Substitutions in a minibinder for a Planctomycetota peptide chain release factor-like protein

Target, a peptide chain release factor-like protein from Planctomycetota (possibly one domain of it): MHPAALDDDSLLEDCDETRTRRGGPGGQHRNKVETAVVLLHRPTGIAAEASERRSQAENRAVAVERLRLRLALEHREPVGEKPTALWRSRVRDGRLAIAIRHRDYPTLIAEAFDQLQAAGFRTASAAAALGVTTSQLIGLFRRSGPAWTAVNNARATAGLRRWA

Starting binder: MDEEKLKKIVEKVIEEAKKRGEENSPFVVLLKQKLKNPEGLEKVILHFAKIPLELVDENSPEYWIAKVIRKELK

Folding the sequences together gives this model.
């Protein structure tokens, strides 16, 4: 299972958490600086941080959300013989329905990205394996600037044109 | 890569952080802690070495940390 697909408690069992106080860069003090939270996912070395909220609890929640997306974009896992139950629950008649802010978005990105890698980043092959149209697969990544950048960089590295 | 080399790389990151006034940056604090408890340090170093810099904000501490680590690994 891709680590981006784990629930929060299971994901955090594999993380180291660091909490810090911040006075602001460059010697300036920000009146609203709150305690920063850093999460390090030990198995991958991927980390994320949040510091813009007023409480550690809010920053921790934001850091988890950021870590999950970074894991989805930066860590690849082998694909199974068929799409996951979660993926299949979001597909109807070749259409994928999810909002960018939905908590499952990073999990679906992780699965789609893994399938793209398994297909040599050829869009039609990955879309067929996932049971969606090419337009739906491309649209999933287009909804997030970071996801769009990551997938197009991976395609370019594979010698393919960037999606338009 | 042996643990002593990994720790020397972290020390270079800390030196650069001091020059930039960014010793309290969250990723720098995380790396300082790894000098005491280096479990997982190799994975962290290798991640910074491999992450596409296009995914990293060039104005962030993460960006210059990755560049320092890559220079030390050459």
């Amino acid at each position: 299972m891709h680590p981006a697909a784990l629930d929060d408690d299971s994901l955090l069992e594999d993380c180291d958490e660091t909490r810090t106080r911040r006075g602001g860069p460059g010697g300036q003090h920000r009146n609203k600086v709150e305690t920063a939270v850093v999460l390090l996912h030990r198995p991958t070395g991927i980390a994320a941080e949040a510091s813009e909220r007023r409480s550690q609890a809010e920053n921790r929640a934001v850091a988890v959300e950021r870590l999950r997306l970074r894991l989805a974009l930066e860590h690849r896992e082998p694909v199974g013989e068929k799409p996951t139950a979660l993926w299949r629950s979001r597909v109807r008649d070749g259409r994928l329905a999810i909002a960018i802010r939905h908590r499952d978005y990073p999990t679906l990105i992780a699965e789609a990205f893994d399938q793209l890698q398994a297909a040599g980043f050829r869009t039609a092959s990955a879309a067929a394996a996932l049971g969606v149209t090419t337009s739906q697969l491309i649209g999933l990544f287009r909804r997030s600037g970071p996801a769009w950048t990551a997938v197009n960089n991976a395609r370019a590295t594979a010698g393919l044109r960037r999606w338009a | 890569m042996d643990e002593e080399k990994l720790k020397k790389i972290v020390e270079k990151v800390i030196e650069e952080a001091k020059k930039r006034g960014e010793e309290n940056s969250p990723f720098v604090v995380l790396l300082k802690q790894k000098l005491k408890n280096p479990e997982g340090l190799e994975k962290v170093i290798l991640h910074f070495a491999k992450i596409p810099l296009e995914l990293v904000d060039e104005n962030s501490p993460e960006y210059w940390i990755a560049k320092v680590i890559r220079k030390e690994l050459k």

All structures and binding effects described here were computed, and none was measured.

Step 1. The binder took tyrosine in place of Asn24, histidine in place of Phe27 and glutamate in place of Ile51. Asn24 had grazed target Thr20, Phe27 had rested on target Val38, Ala47 and Glu49, and Ile51 had lain against target Glu74. This sequence was predicted to bind far more loosely than the start. No reliable complex emerged. A more polar ring at 27, or an acid facing target Glu74, may have been responsible.

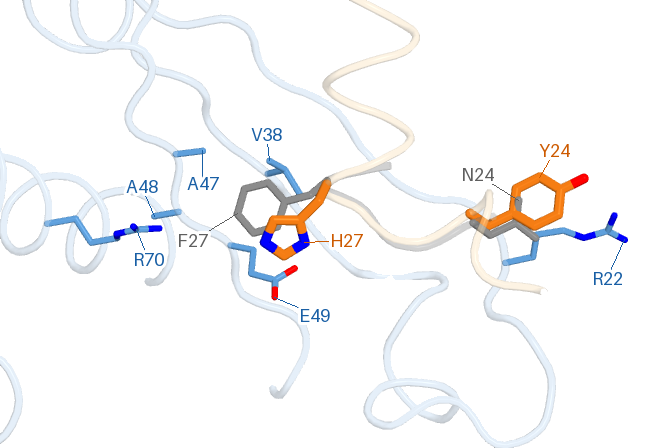
Histidine for Phe27 and tyrosine for Asn24 near target Val38, Ala47 and Glu49, with old side chains gray, new ones orange and target residues blue. In every panel, a dashed line is a polar contact in that particular model; the text counts only contacts that most of the models share.

Step 2. Valine went in place of binder Phe27, leucine in place of Val29 and glutamate in place of Gln33. Phe27 had covered target Val38, Ala47 and Glu49, Val29 had touched target Thr20, and Gln33 had hydrogen-bonded to target Thr18. Against the target, the variant showed a large predicted loss in affinity. Its placement was uncertain. Valine was perhaps too small to cover the strand surface beneath the ring.

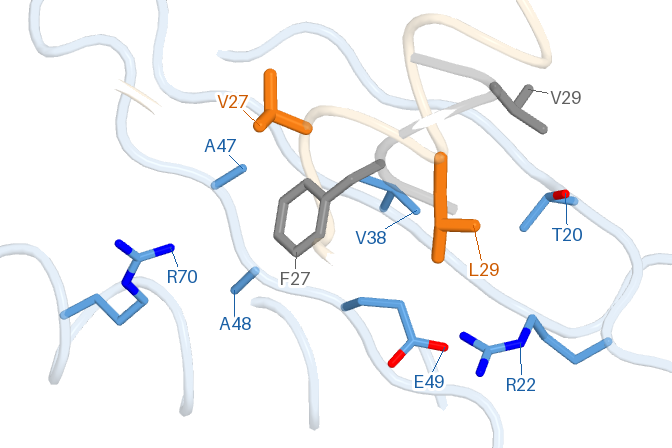
Valine for Phe27 and leucine for Val29, with target Thr20, Val38, Ala47 and Glu49.

Step 3. The substitutions were lysine in place of binder Val29 and threonine in place of Gln33, which had contacted target Thr20 and Thr18, respectively. The model expected binding to fall steeply. It found no dependable pose, so the cause stayed open, though lysine would have brought positive charge near target Arg21.

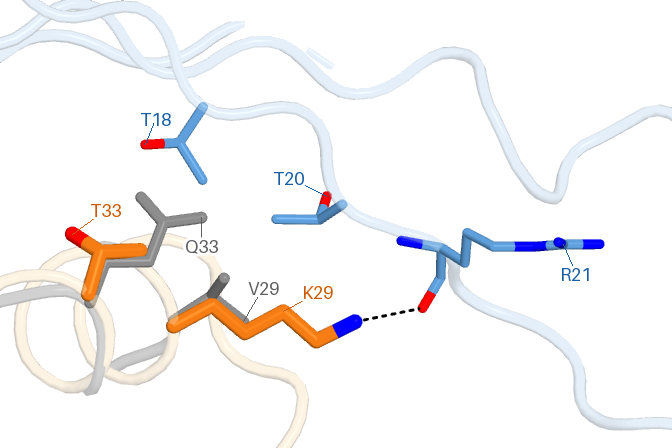
Lysine for Val29 and threonine for Gln33 beside target Thr18, Thr20 and Arg21.

Step 4. The binder received lysine in place of Gln33, the hydrogen-bond partner of target Thr18, and tryptophan in place of His47, which had lain on target Gly45 and Ile46 and hydrogen-bonded to Glu74. This variant was a stronger predicted binder and became the running best. Lys33 still touched target Thr18, without the hydrogen bond. Trp47 kept histidine's contacts and added target Ala47 and Arg70, while binder Ile51 left target Glu74. The larger ring plausibly helped by covering more surface while still offering an NH donor, though it was not tested alone.

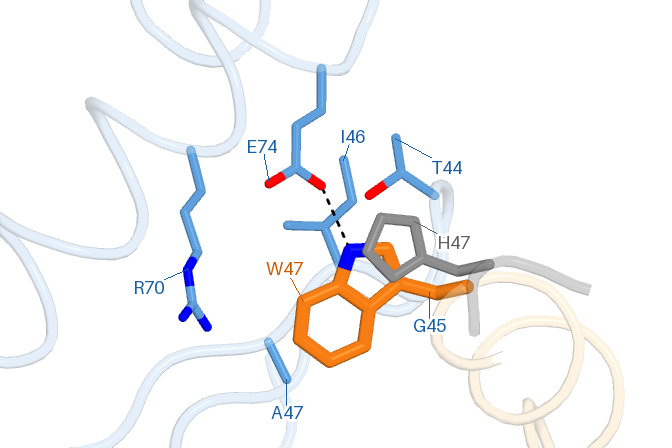
Tryptophan for His47 among target Gly45, Ile46, Ala47, Arg70 and Glu74.

Step 5. Alanine came in place of binder Pro26, which had touched target Thr20, Val38 and Glu49, and leucine in place of Val44, which had touched target Leu40. In the modelled complex, the pair enhanced affinity, and it joined the running best. Ala26 left target Glu49 but reached Arg19 and Ala36, and Leu44 stayed on target Leu40. Binder Asn24 gained a backbone-to-backbone hydrogen bond with target Arg21, while Lys33 came off target Thr18. The small alanine may have let the neighboring loop settle against the target.

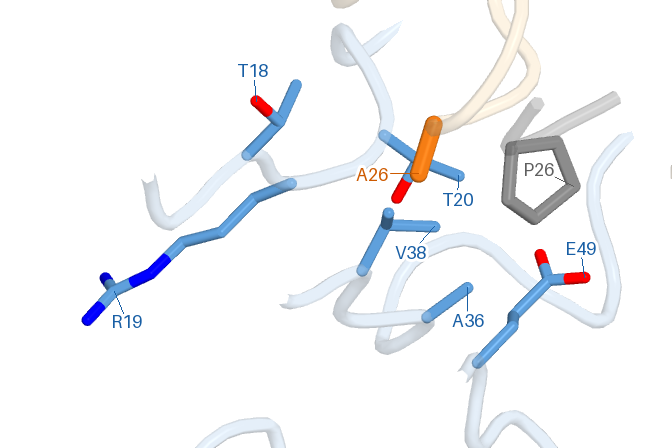
Alanine for Pro26, with target Arg19, Thr20, Ala36, Val38 and Glu49.

Step 6. The binder carried histidine in place of Asn24 and alanine in place of Lys34. Asn24 had paired its backbone with that of target Arg21, and Lys34 had formed a salt bridge with target Asp16. This binder was predicted to engage the target far less tightly than the running best. His24 made a backbone hydrogen bond to target Thr20 instead, and Ala34 had no lasting contact. Losing both polar anchors was the likely cost.

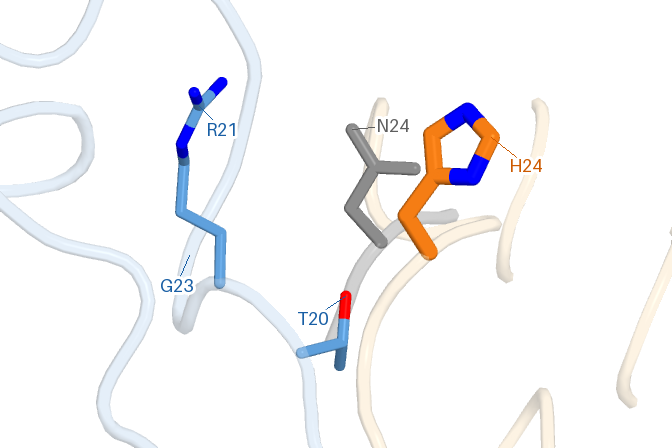
Histidine for Asn24 near target Thr20, Arg21 and Gly23.

Step 7. Tyrosine went in place of binder Lys34, the partner of target Asp16, and arginine in place of Trp47, which had spanned target Gly45, Ile46, Ala47, Arg70 and Glu74. The sequence was predicted to bind much more loosely. Tyr34 lay on target Leu40, with the salt bridge gone. Arg47 formed a salt bridge with target Glu74 and a hydrogen bond to the Ala47 backbone, but sat close to positively charged Arg70. That repulsion and the lost Asp16 pairing may have outweighed the new bonds.

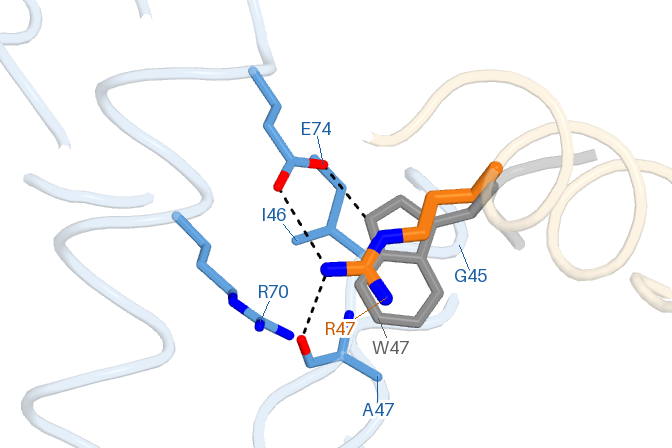
Arginine for Trp47, with target Gly45, Ile46, Ala47, Arg70 and Glu74.

Step 8. The binder took valine in place of Ser25, tyrosine in place of Glu39 and aspartate in place of Glu54. The first two had only brushed target Thr20 and Arg42, respectively, while Glu54 had touched target Thr149 and hydrogen-bonded to Asn153. The computed result was a large loss in affinity. Val25 made only glancing contacts, Tyr39 leaned on target Arg42, and the shorter Asp54 kept Asn153 but lost Thr149. Binder Asn24 also released target Arg21, suggesting that the branched valine next door had disturbed the loop.

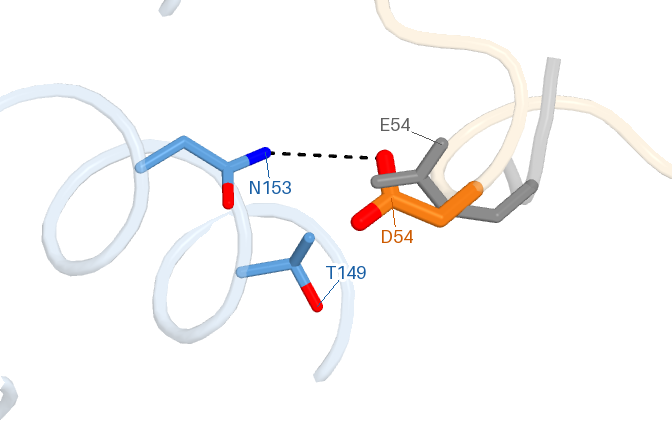
Aspartate for Glu54 beside target Thr149 and Asn153.

Step 9. The substitutions were aspartate in place of binder Asn24, which had held target Arg21, and proline in place of Ala26, which had nestled among target Arg19, Thr20, Ala36 and Val38. Binding was expected to fall, and plainly so. Pro26 resumed its earlier contacts with target Thr20, Val38 and Glu49. Asp24 only skimmed target Thr20 and Arg21, forming neither the backbone bond nor a salt bridge. This fitted the idea that alanine at 26 allowed the loop to close in, though aspartate could have shared the blame.

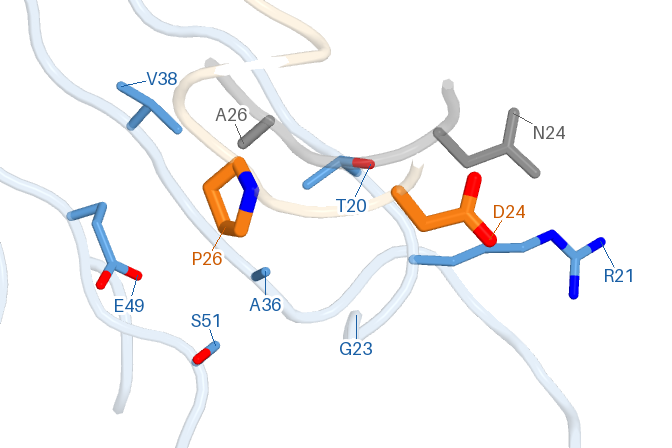
Proline for Ala26 and aspartate for Asn24, with target Thr20, Arg21, Val38 and Glu49.

Step 10. Aspartate came in place of binder Ala26, from the site around target Ala36 and Val38, and isoleucine in place of Leu44, from against target Leu40. The variant was a far weaker predicted binder than the running best. It could not be placed with confidence. Burying a charge near target Val38 and Glu49 seemed more disruptive than exchanging two aliphatic residues.

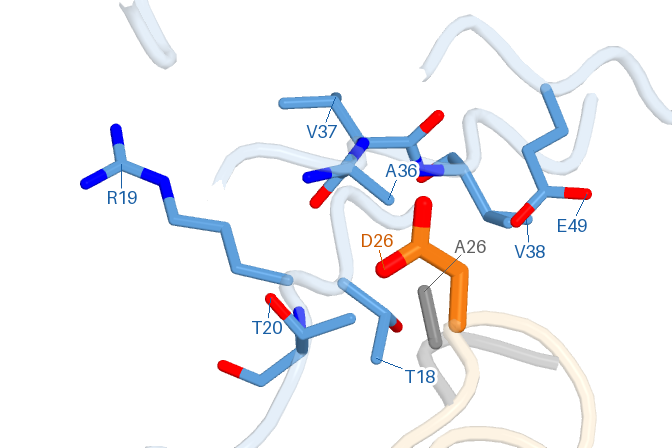
Aspartate for Ala26, overlaid on the earlier design's pose, near target Thr20, Ala36, Val38 and Glu49.

Step 11. The binder received serine in place of Asn24 and tyrosine in place of Ala26. The old residues had together contacted target Arg19, Thr20, Arg21, Ala36 and Val38. In the model, this was a strongly affinity-reducing change. No trustworthy arrangement was found. Tyrosine probably needed more room than a site fitted to a methyl group could offer.

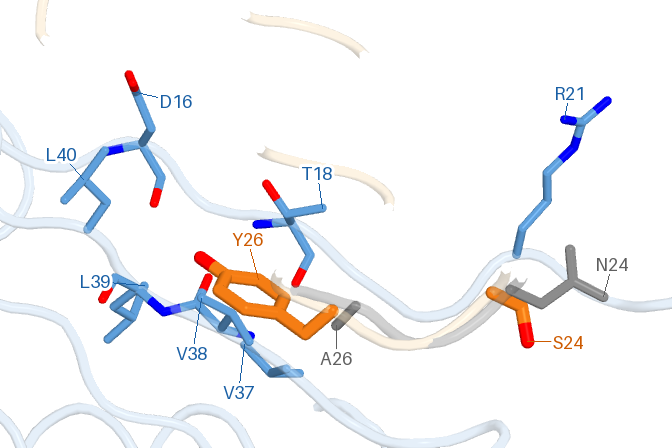
Tyrosine for Ala26 and serine for Asn24, overlaid on the earlier design's pose, with target Thr18, Arg21 and Val38.

Step 12. Histidine went in place of binder Ala26, isoleucine in place of Val29 and lysine in place of Glu62. Ala26 had sat by target Ala36 and Val38, Val29 had touched target Thr18, and Glu62 had formed a salt bridge with target Arg70. This binder was expected to engage far less tightly than the running best. The complex was unresolved. Crowding at 26 and a reversed charge facing target Arg70 were both plausible causes.

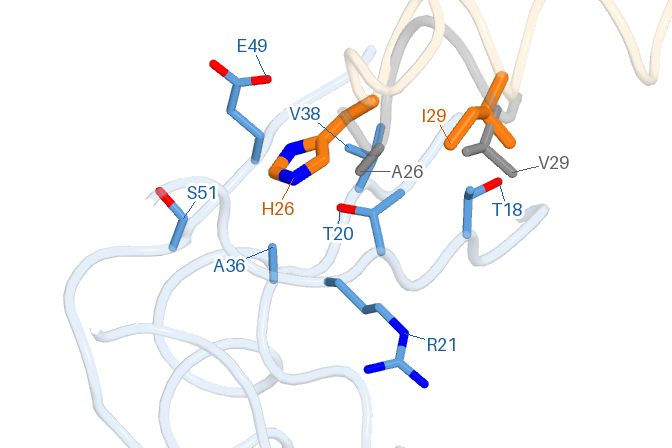
Histidine for Ala26 and isoleucine for Val29 near target Thr18, Thr20, Ala36 and Val38.

Step 13. The binder carried asparagine in place of Ala26, lysine in place of Val29 and tryptophan in place of Leu44. The old side chains had met the target around Val38, Thr18 and Leu40, respectively. The sequence was predicted to bind far more loosely. Its pose was unreliable. Each substitution enlarged a nonpolar contact residue and two added polarity, so any of them could have spoiled the fit.

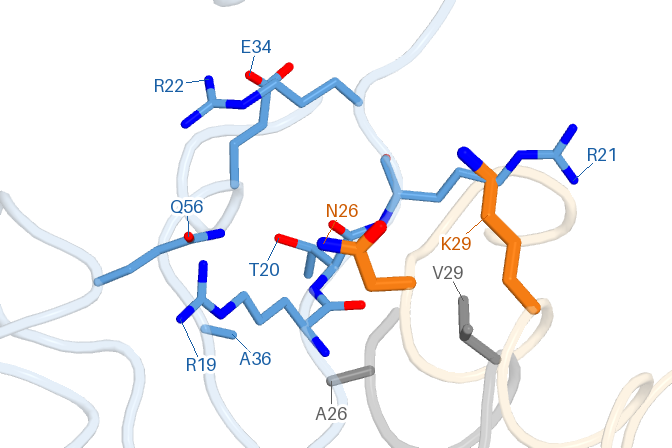
Asparagine for Ala26 and lysine for Val29, overlaid on the earlier design's pose, with target Arg19, Thr20, Arg21 and Ala36.

Step 14. The substitutions were histidine in place of binder Leu30, which had rested on target Thr18 and Leu40, and leucine in place of Lys43, which had touched target Pro43 and Thr44 and hydrogen-bonded to the Pro43 backbone. The variant showed a large computed loss in affinity. His30 hydrogen-bonded to target Thr18 and touched Val38 but left Leu40. Leu43 only grazed target Arg42 and Gly45, and binder Asn24 lost target Arg21. The new bond apparently could not repay the lost packing and backbone bonds.

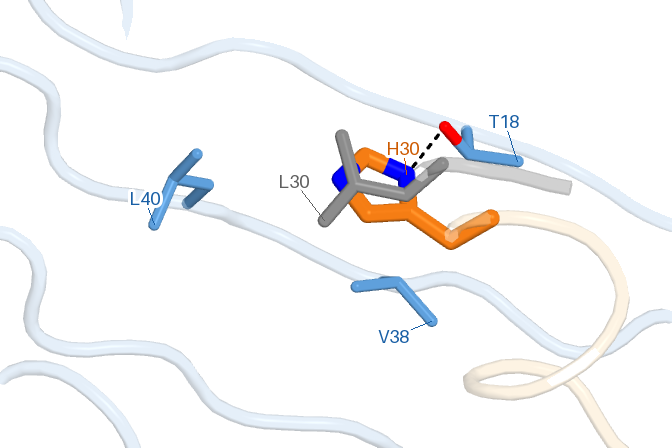
Histidine for Leu30 beside target Thr18, Val38 and Leu40.

Step 15. Glutamate came in place of binder Lys43, the donor to the backbone of target Pro43, and leucine in place of Glu54, the partner of target Thr149 and Asn153. The model expected a plain fall in binding. Glu43 kept only target Thr44, and Leu54 had no persistent contact. Binder Glu39 gained a salt bridge with target Arg42, but this seemingly did not offset two lost hydrogen bonds.

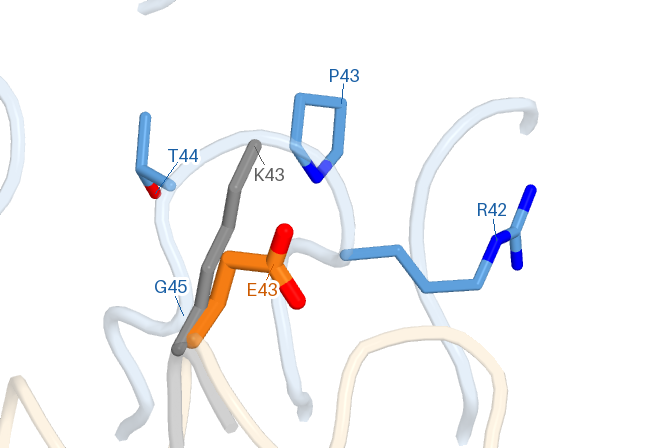
Glutamate for Lys43 near target Arg42, Pro43, Thr44 and Gly45.

Step 16. The binder took leucine in place of Ala26, tryptophan in place of Lys34 and glutamate in place of Trp47. Ala26 had adjoined target Ala36 and Val38, Lys34 had paired with target Asp16, and Trp47 had covered target Gly45 through Ala47 and bonded to Glu74. The variant was a much weaker predicted binder. No credible pose resulted. Bulk at 26, the missing salt bridge and an acid beside target Glu74 could each have contributed.

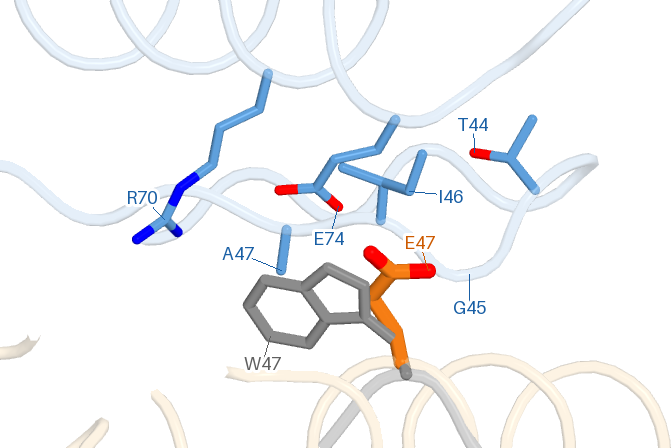
Glutamate for Trp47, overlaid on the earlier design's pose, with target Gly45, Ile46, Arg70 and Glu74.

Step 17. Valine went in place of binder Ile9 and of Ile69, neither of which had steadily touched the target, and tyrosine in place of Phe27, which had lain on target Val38, Ala47 and Glu49. The change enhanced modelled affinity, and all three substitutions were kept. Tyr27 retained the same partners, and both valines stayed off the interface. Binder Glu39 gained a salt bridge with target Arg42, while Ala26 lost target Ala36. These contacts did not clearly explain the gain or single out a substitution.

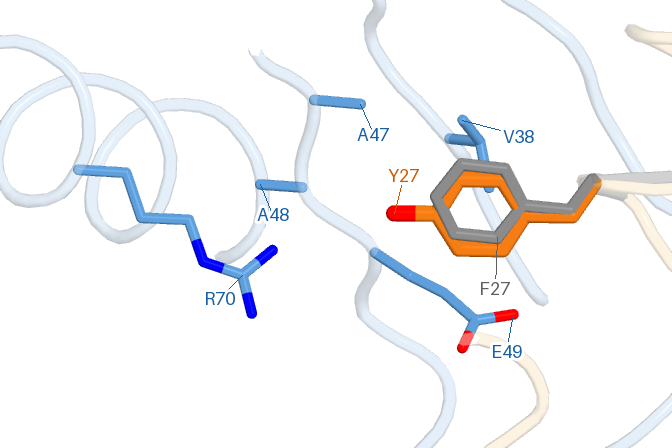
Tyrosine for Phe27, with target Val38, Ala47, Ala48, Glu49 and Arg70.

The best design overall came from step 17 and also carried the substitutions from steps 4 and 5. It was predicted to bind far better than the start, with a confidently modelled interface.

Final binder: MDEEKLKKVVEKVIEEAKKRGEENSAYVVLLKKKLKNPEGLEKLILWFAKIPLELVDENSPEYWIAKVVRKELK

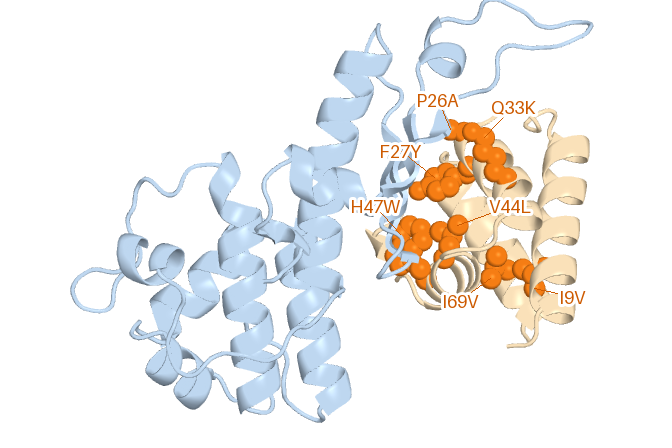
The final complex, with the target pale blue, the binder pale orange and side chains that differ from the start as orange spheres.

Since substitutions always came in groups, preferences at single positions remained inferences. On the target's strands, the predictions favored a small alanine at binder position 26 against Arg19 and Val38, and tyrosine or phenylalanine at 27 over Val38, Ala47 and Glu49. They favored aliphatic side chains at binder 29, 30 and 44, covering target Thr18 and Leu40. At binder 47 they favored tryptophan, a broad ring that lay on target Gly45 through Ala47 and Arg70 while donating a hydrogen bond to Glu74.

Around this core, the predictions favored polar anchors: binder Asn24 backbone-paired with target Arg21, Lys34 with target Asp16, Glu39 with target Arg42, Lys43 with the target Pro43 backbone, Glu54 with target Asn153, and Glu62 with target Arg70. They weighed against bulky or polar residues at binder 26, histidine or valine at 27, lysine at 29, either charge at 47, and substitutions that gave up an existing anchor, even when a new polar contact appeared elsewhere.